The starting design was a 91-residue minibinder modelled against an HTH luxR-type domain-containing protein from Hymenobacteraceae.

Target sequence, which may be one domain of the protein: MEQIYPSKEALATPKYLNVSTQLSLTKRETEILKLITDEYSSLEIAETLSISLKTVDTHRKSLIRKTGARNIVGLVKFALHFSIAKW

Starting binder sequence: MDPIEKALEAQLERMNRFQKEAEEAIKNGASKEEAEAMLEDYAHQLVVFVKIFDQLKDPKKRERLKKRYKEEMLKHLGGLDKLEEMIDKLQ

A model of the two together, with the target as the first chain:
Amino acid sequence: MEQIYPSKEALATPKYLNVSTQLSLTKRETEILKLITDEYSSLEIAETLSISLKTVDTHRKSLIRKTGARNIVGLVKFALHFSIAKW
Amino acid sequence: MDPIEKALEAQLERMNRFQKEAEEAIKNGASKEEAEAMLEDYAHQLVVFVKIFDQLKDPKKRERLKKRYKEEMLKHLGGLDKLEEMIDKLQ
């Protein structure tokens, strides 16, 4: 039985559950991820969505946990890989 | 050259220049806070590139260019990984 070696992109994401994990984002988390990729600061996100800075931080931590990212750049990398995969 | 294609090439040049500048700044003693800011700026440059490519609506032009530009994006995503590794060593 031959095992297919995963690509670099597959190794950079948590196993095969990354696609399923993306589908588990809440509506608010999806909105915040979009604003993060558009380089909005936490303060700008809070103002744009009319929520507290503390609430933004809570959603960012949830996004980091769900995507396997270590930080904001990891979230952006997640979104970029997804975007170019559709090319 | 199509204005969008010209913008894509200009953005690639900015991304290449920024990568070199960020790596050099870290080697020359940038603080962790400064390096993390540069990492975020570099990631944003890649977002800009994707946004420019998404403006290219002609399917024939997209098909002709997508392989090269996907390769450039993968290279720069690797560049982000490299910078993250360099920053981790600053701990």

The binder lay with its second and third helices against a mostly helical face of the target. Helix 2 covered the target's Val73, Val76 and Leu80, and also reached its Thr37, Asp38 and Glu39. Helix 3 rested on target Leu80, His81 and Ile84, and supplied two acidic side chains that paired with target Lys77. Both helices touched Trp87, at the end of the target chain.

Each mutant was made from the best design so far. All structures and outcomes described here were computed, and none was measured in an experiment.

The first mutant swapped Leu39 to Val in helix 2, where the leucine lay against target Val73. The swap was predicted to be tolerated, with the ranking about the same. Valine kept the contact, which suggested that a shorter hydrophobic side chain could do the same job. The starting design was retained.

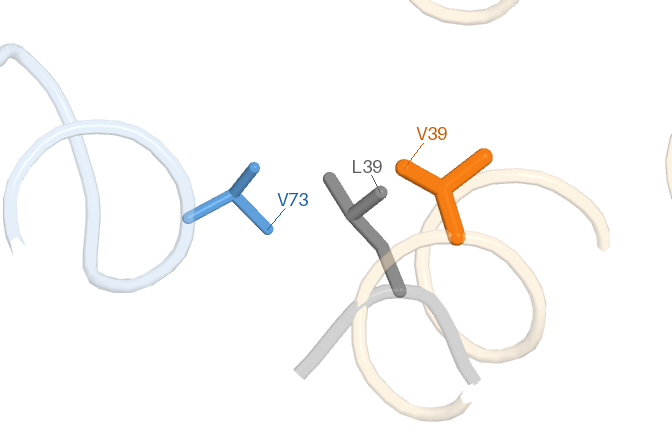
Leu39 to Val beside target Val73, with the old side chain in gray, the new one in orange and the target in blue. The close-ups each come from a single predicted structure, whose polar contacts are dashed; the text follows the consensus of the predictions, so the two can differ.

The next mutant combined His44 to Phe in helix 2 with Lys66 to Gln in helix 3. The histidine had rested on target Glu39 and hydrogen-bonded to it, while the lysine had only grazed target Trp87. The pair ranked better, and both swaps were carried forward. Phe44 gave up the hydrogen bond but spread across target Thr37, Glu39 and Val76. Gln66 settled against target Trp87, as did binder Tyr69, while binder Val50 and Met73 lost touch with target Leu80. The phenyl ring may have covered enough nonpolar surface to outweigh the lost bond, although neither swap was tested alone.

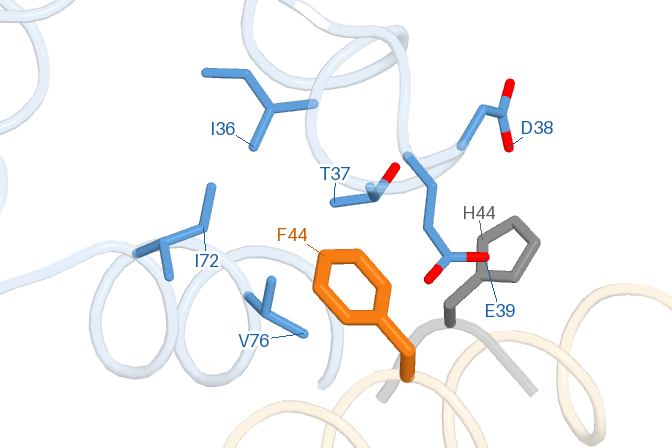
His44 to Phe among target residues including Thr37, Glu39 and Val76.

Leu39 to Gln and Ala43 to Ile were then made together in helix 2, at positions that touched target Val73 and Val76, respectively. The predicted effect was negative. Gln39 stayed on target Val73, and Ile43 reached target Val73, Val76, Lys77 and Leu80. In helix 3, binder Leu77 and Leu80 both came off target Lys77, while binder Glu84 gained a salt bridge to target Arg70. The bulky isoleucine may have displaced its neighbours, or the polar glutamine may have suited a hydrophobic partner poorly.

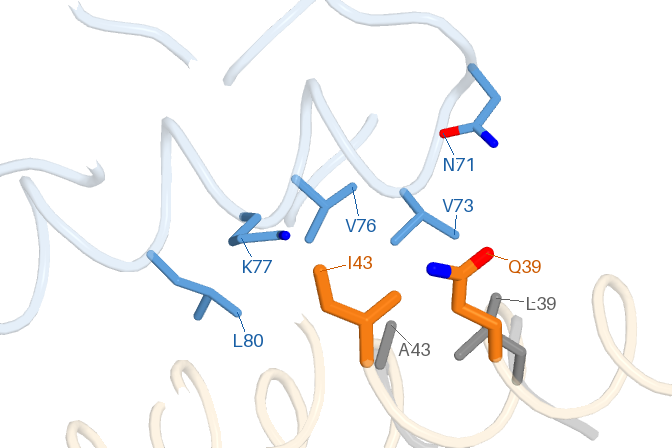
Ala43 to Ile and Leu39 to Gln, shown with target Val73, Val76, Lys77 and Leu80.

Another mutant paired Val50 to Phe in helix 2 with Asp88 to Trp in helix 3. The valine had touched target Trp87, and the aspartate had formed a salt bridge with target Arg70. This mutant ranked worse. Phe50 contacted target Leu80, Ser83, Ile84 and Trp87, but Trp88 found no stable partner. Binder Phe49 and Tyr69 left target Trp87 and binder Ala43 left target Val76, though binder Leu77 gained target Ile84. Crowding by the new phenyl ring and loss of the salt bridge were both plausible causes.

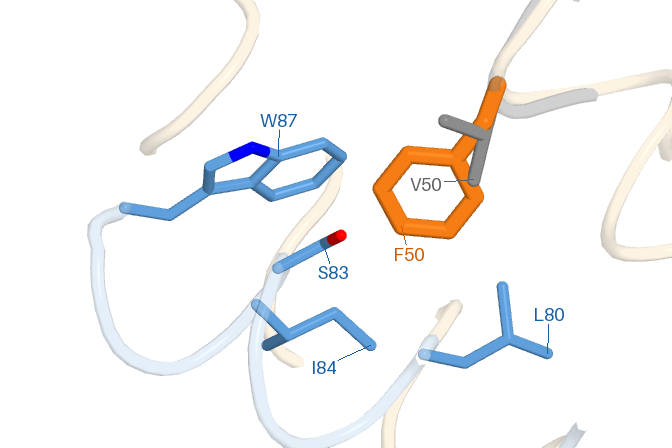
Val50 to Phe near target Leu80, Ser83, Ile84 and Trp87, with the old binder laid onto the new pose.

Phe49 to Leu in helix 2 was tried with Met73 to Leu in helix 3. Both original residues had lain against target Trp87, and the methionine also met target Ile84. Together the swaps were predicted to be damaging. Leu73 kept the methionine's partners, whereas Leu49 had no lasting contact. Binder Tyr69 lost target Trp87 and binder Ala43 lost target Val76. There were gains too: binder Val50 reached target Leu80 and Ile84, and binder Lys70 hydrogen-bonded to the backbone of target Trp87. These perhaps could not replace an aromatic ring beside the tryptophan.

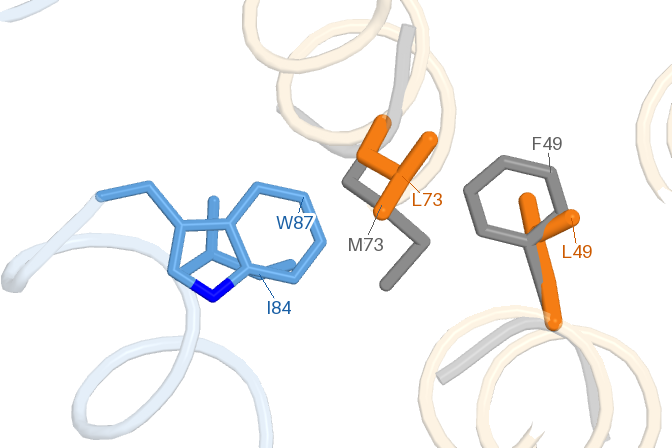
Met73 to Leu and Phe49 to Leu beside target Ile84 and Trp87, with the old binder laid onto the new pose.

Val50 to Lys, on its own, replaced the small helix 2 side chain that touched target Trp87. It ranked worse than the best design so far. The lysine lay against target Leu80 instead, and binder Met73 regained that residue too, while binder Lys70 hydrogen-bonded to the backbone of target Ala85. The likely costs were the lost tryptophan contact and a charge placed in largely hydrophobic surroundings.

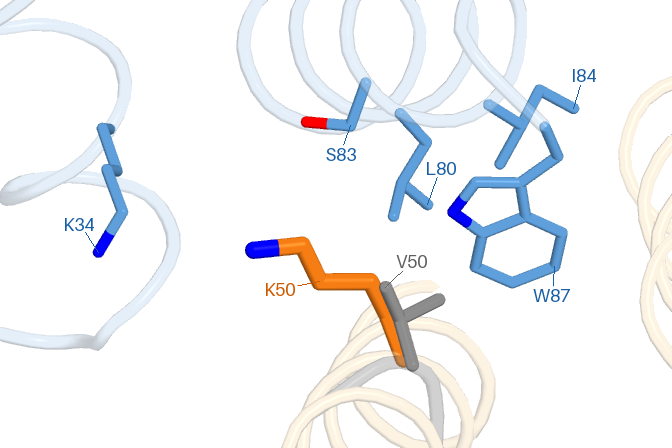
Val50 to Lys, shown with target Lys34, Leu80, Ser83, Ile84 and Trp87.

In helix 3 of the binder, Leu80 to Tyr changed a residue that rested against target Lys77. The predicted effect was strongly negative. The mutant could not be placed on the target with confidence, so its contacts offered no explanation. One possibility was that the space along the lysine's hydrocarbon stem could take a leucine but not a larger, rigid ring.

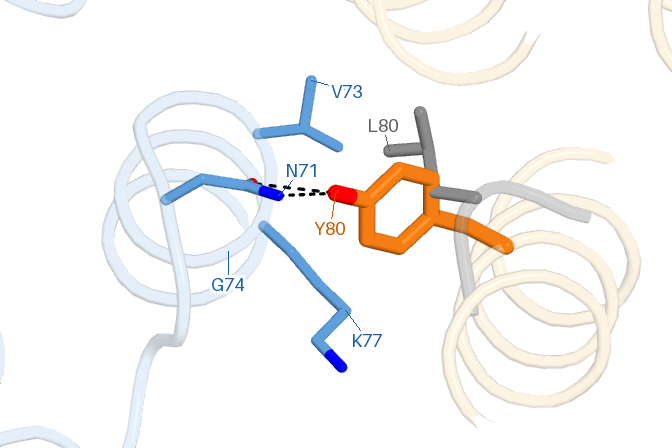
Binder Leu80 to Tyr near target Asn71, Val73, Gly74 and Lys77.

Val47 to Pro altered a helix 2 residue that was in contact with target Leu80. This swap was predicted to be advantageous and joined the best design so far. Proline kept that contact and added target Thr37 and Val76. Binder Ala43 came off target Val76, and binder Lys70 gained a hydrogen bond to the backbone of target Ala85. Proline usually strains a helix because it lacks a backbone amide hydrogen, but here its compact ring seemed to fit the target well enough to offset any such cost.

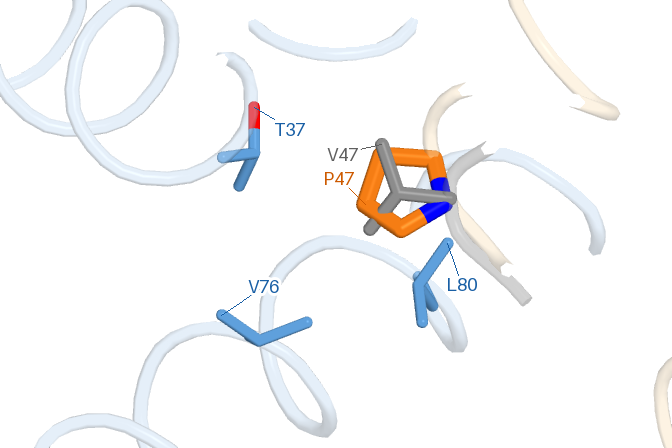
Val47 to Pro with target Thr37, Val76 and Leu80.

One helical turn away, Ala43 to Thr replaced an alanine that by then touched target Val73. The predicted effect was positive, and the swap was kept. Threonine met both Val73 and Val76 of the target, although binder Glu40 left Val73 and binder Lys70 lost its hydrogen bond to target Ala85. A modest increase in size probably filled space beside the two valines. The larger isoleucine might have overfilled it, but that swap had come with a second one and before Pro47.

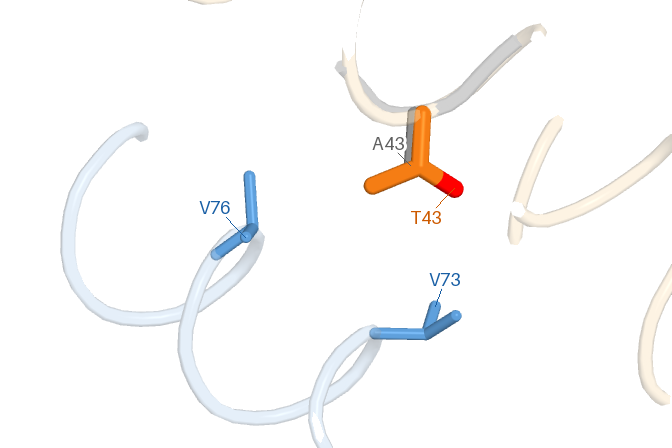
Ala43 to Thr beside target Val73 and Val76.

Asp81 to Tyr swapped a helix 3 residue that formed a salt bridge with target Lys77. The mutant ranked worse. Tyrosine still lay against the lysine, but a neutral ring was apparently a poor substitute for the complementary charge.

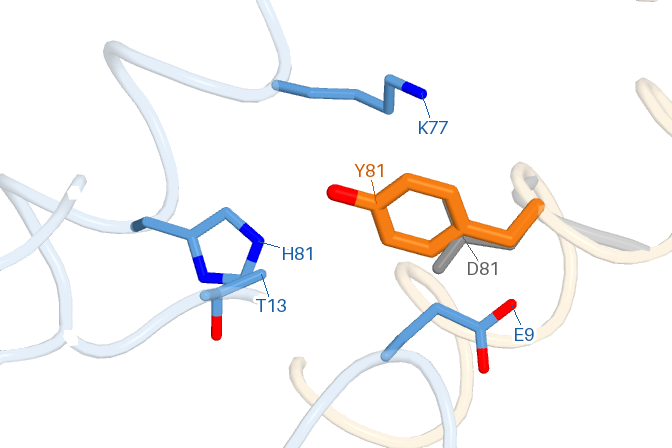
Asp81 to Tyr near target Glu9, Thr13, Lys77 and His81, with the old binder laid onto the new pose.

Phe44 to Tyr in helix 2 came together with Leu77 to Ile in helix 3. The phenylalanine had covered target Thr37, Glu39 and Val76, and the leucine had covered target Lys77, Leu80 and His81. The combination was predicted to be damaging. Tyr44 retained Thr37 and Glu39 but no longer reached Val76, while Ile77 kept all the leucine's partners. The added hydroxyl may have moved the ring off the valine, though isoleucine's branching close to the backbone could also have contributed.

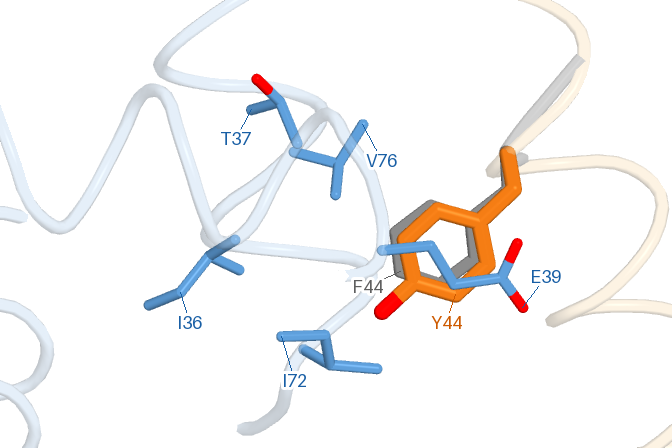
Phe44 to Tyr among target Ile36, Thr37, Glu39, Ile72 and Val76.

Arg62 to Ile and Leu77 to Ala were both in helix 3. The arginine had only brushed target Trp87, whereas the leucine sat against target Lys77, Leu80 and His81. This mutant ranked far worse. The binder shifted on the target, leaving Ala77 against target Pro14 and Ile62 without a consistent contact. Binder Glu40, Pro47 and Val50 lost target Ile72, Leu80 and Trp87, respectively. Since the arginine had been peripheral, removing the leucine's bulk was the likelier cause.

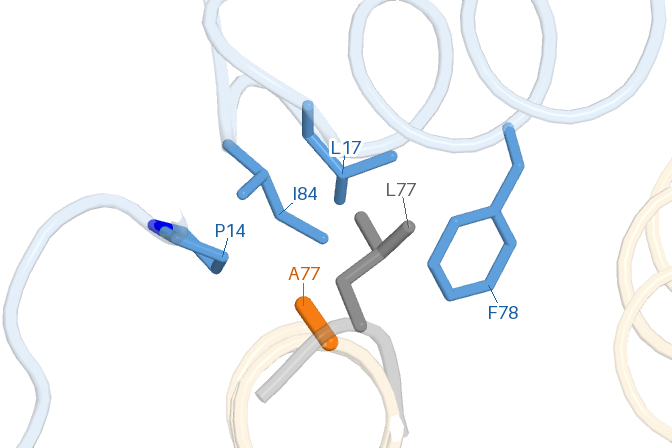
Leu77 to Ala with target Pro14, Leu17, Phe78 and Ile84, with the old binder laid onto the new pose.

Also in helix 3, Tyr69 to Gln was combined with Leu74 to His. At this stage the tyrosine made only glancing contact with target Trp87, and the leucine lay on target Ile84. The predicted effect was about neutral, and neither swap was carried forward. Each new residue touched the target much as the old one had, and binder Met73 gained target Leu80. Both positions appeared able to accept a more polar side chain.

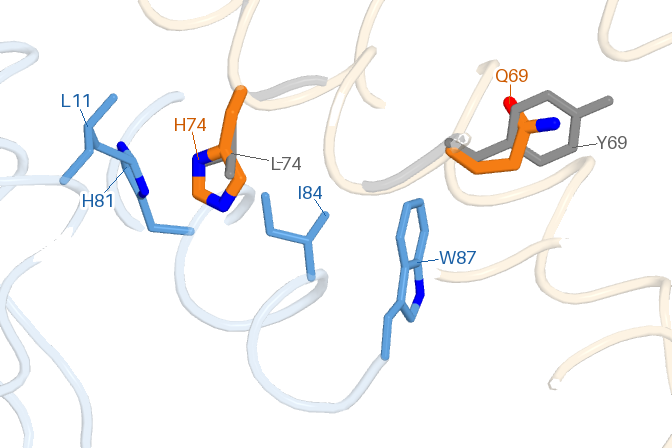
Leu74 to His and Tyr69 to Gln near target Leu11, His81, Ile84 and Trp87, with the old binder laid onto the new pose.

Asp88 to Lys reversed the charge of the helix 3 residue that paired with target Arg70. The swap was predicted to be highly damaging. Lys88 made no persistent contact, and the binder moved to a different pose. Replacing attraction to the arginine with repulsion was a likely reason, consistent with the poorer ranking of the earlier mutant in which Trp88 had removed the same salt bridge.

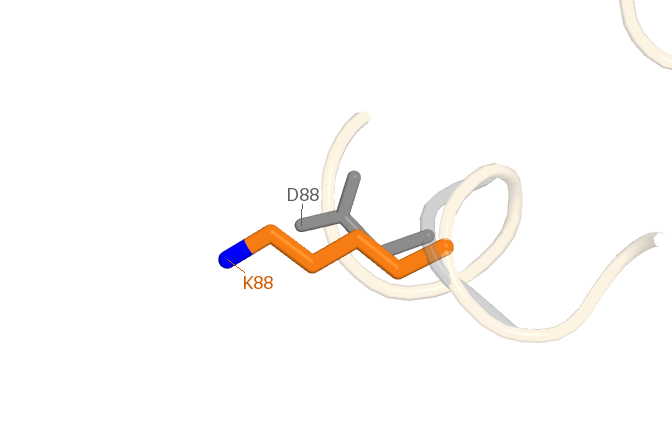
Asp88 to Lys, with the old binder laid onto the new pose and no target residue near enough to be drawn.

Leu39 to Ile and Val50 to Ile changed two helix 2 residues that touched target Val73 and Trp87, respectively. The pair ranked worse. Ile39 scarcely reached Val73, while Ile50 kept Trp87 and added target Leu80. The weakened contact at position 39 could have been responsible. So could the extra bulk at position 50, where every larger replacement had appeared in a mutant that ranked worse.

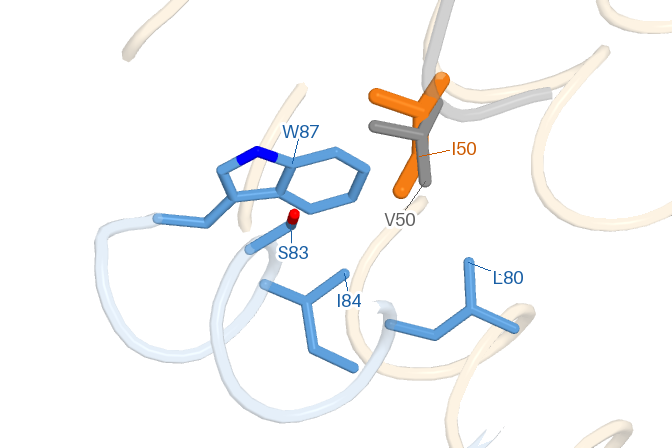
Val50 to Ile with target Leu80, Ser83, Ile84 and Trp87.

Phe49 to Ile was made alone, at the helix 2 position whose ring lay against target Trp87. Its predicted effect was strongly negative. The isoleucine only skimmed the tryptophan. Leucine had also failed to hold this contact, so the position probably needed the reach and flat face of an aromatic ring as well as hydrophobicity.

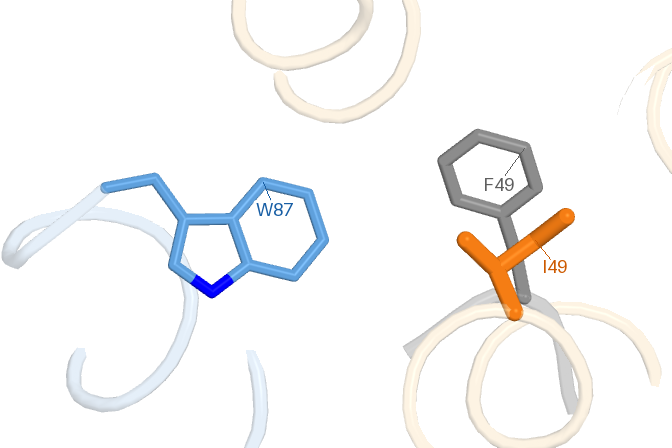
Phe49 to Ile beside target Trp87.

Lys70 to Glu was paired with Leu77 to Ala in helix 3. The lysine had lain along target Trp87, and the leucine against target Lys77, Leu80 and His81. The mutant ranked far worse than the best design so far. No reliable placement emerged, so new contacts could not be assigned. Both mutants carrying Ala77 had fared very poorly, which pointed to the missing leucine, but the charge reversal at position 70 could not be ruled out.

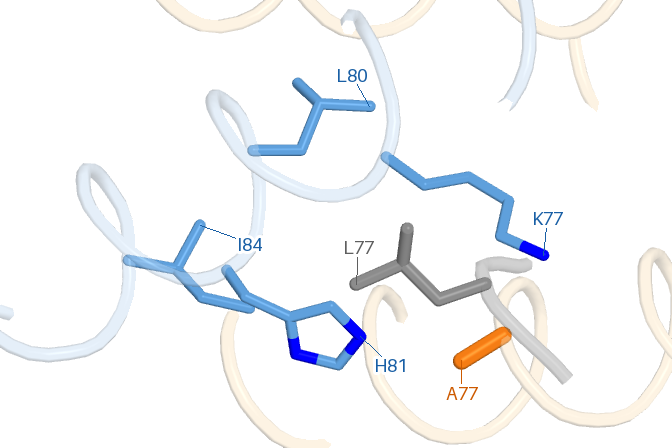
Leu77 to Ala near target Lys77, Leu80, His81 and Ile84, with the mutant laid onto the earlier design's pose.

The best design overall carried Ala43 to Thr, His44 to Phe, Val47 to Pro and Lys66 to Gln. It ranked far better than the starting design, and its interface was predicted with confidence.

Final binder sequence: MDPIEKALEAQLERMNRFQKEAEEAIKNGASKEEAEAMLEDYTFQLPVFVKIFDQLKDPKKRERLQKRYKEEMLKHLGGLDKLEEMIDKLQ

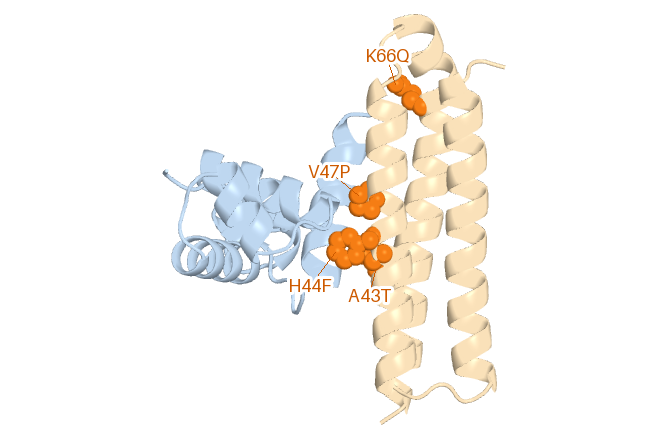
The whole final complex, with the target in pale blue, the binder in pale orange and the side chains that differ from the start as orange spheres.

Taken together, the predictions favored a binder that fitted closely over the target's Thr37, Val73, Val76 and Leu80. On helix 2 this meant compact residues at 43 and 47, where threonine and proline each helped as single swaps, and phenylalanine at 44, whose gain was shared with Gln66. Binder Leu39 and Leu46 completed this patch, and valine was tolerated at 39. Around target Trp87, the favored arrangement was an aromatic ring at binder position 49 and a small hydrophobic valine at 50, with Phe53, Gln66, Lys70 and Met73 also in contact.

On helix 3, the predictions favored leucines at 77 and 80 and acidic residues facing the target's positive charges: Asp81, alongside the untested Glu84, for target Lys77, and Asp88 for target Arg70. Binder positions 69 and 74 were more permissive. The changes to avoid were an aliphatic residue at 49, lysine at 50, tyrosine at 80 and loss of the acid at 81 or 88. On the weaker evidence of paired swaps, the predictions also disfavored extra bulk at 43 or 50 and a shortened side chain at 77, and a larger residue that touched more of the target did not reliably rank better.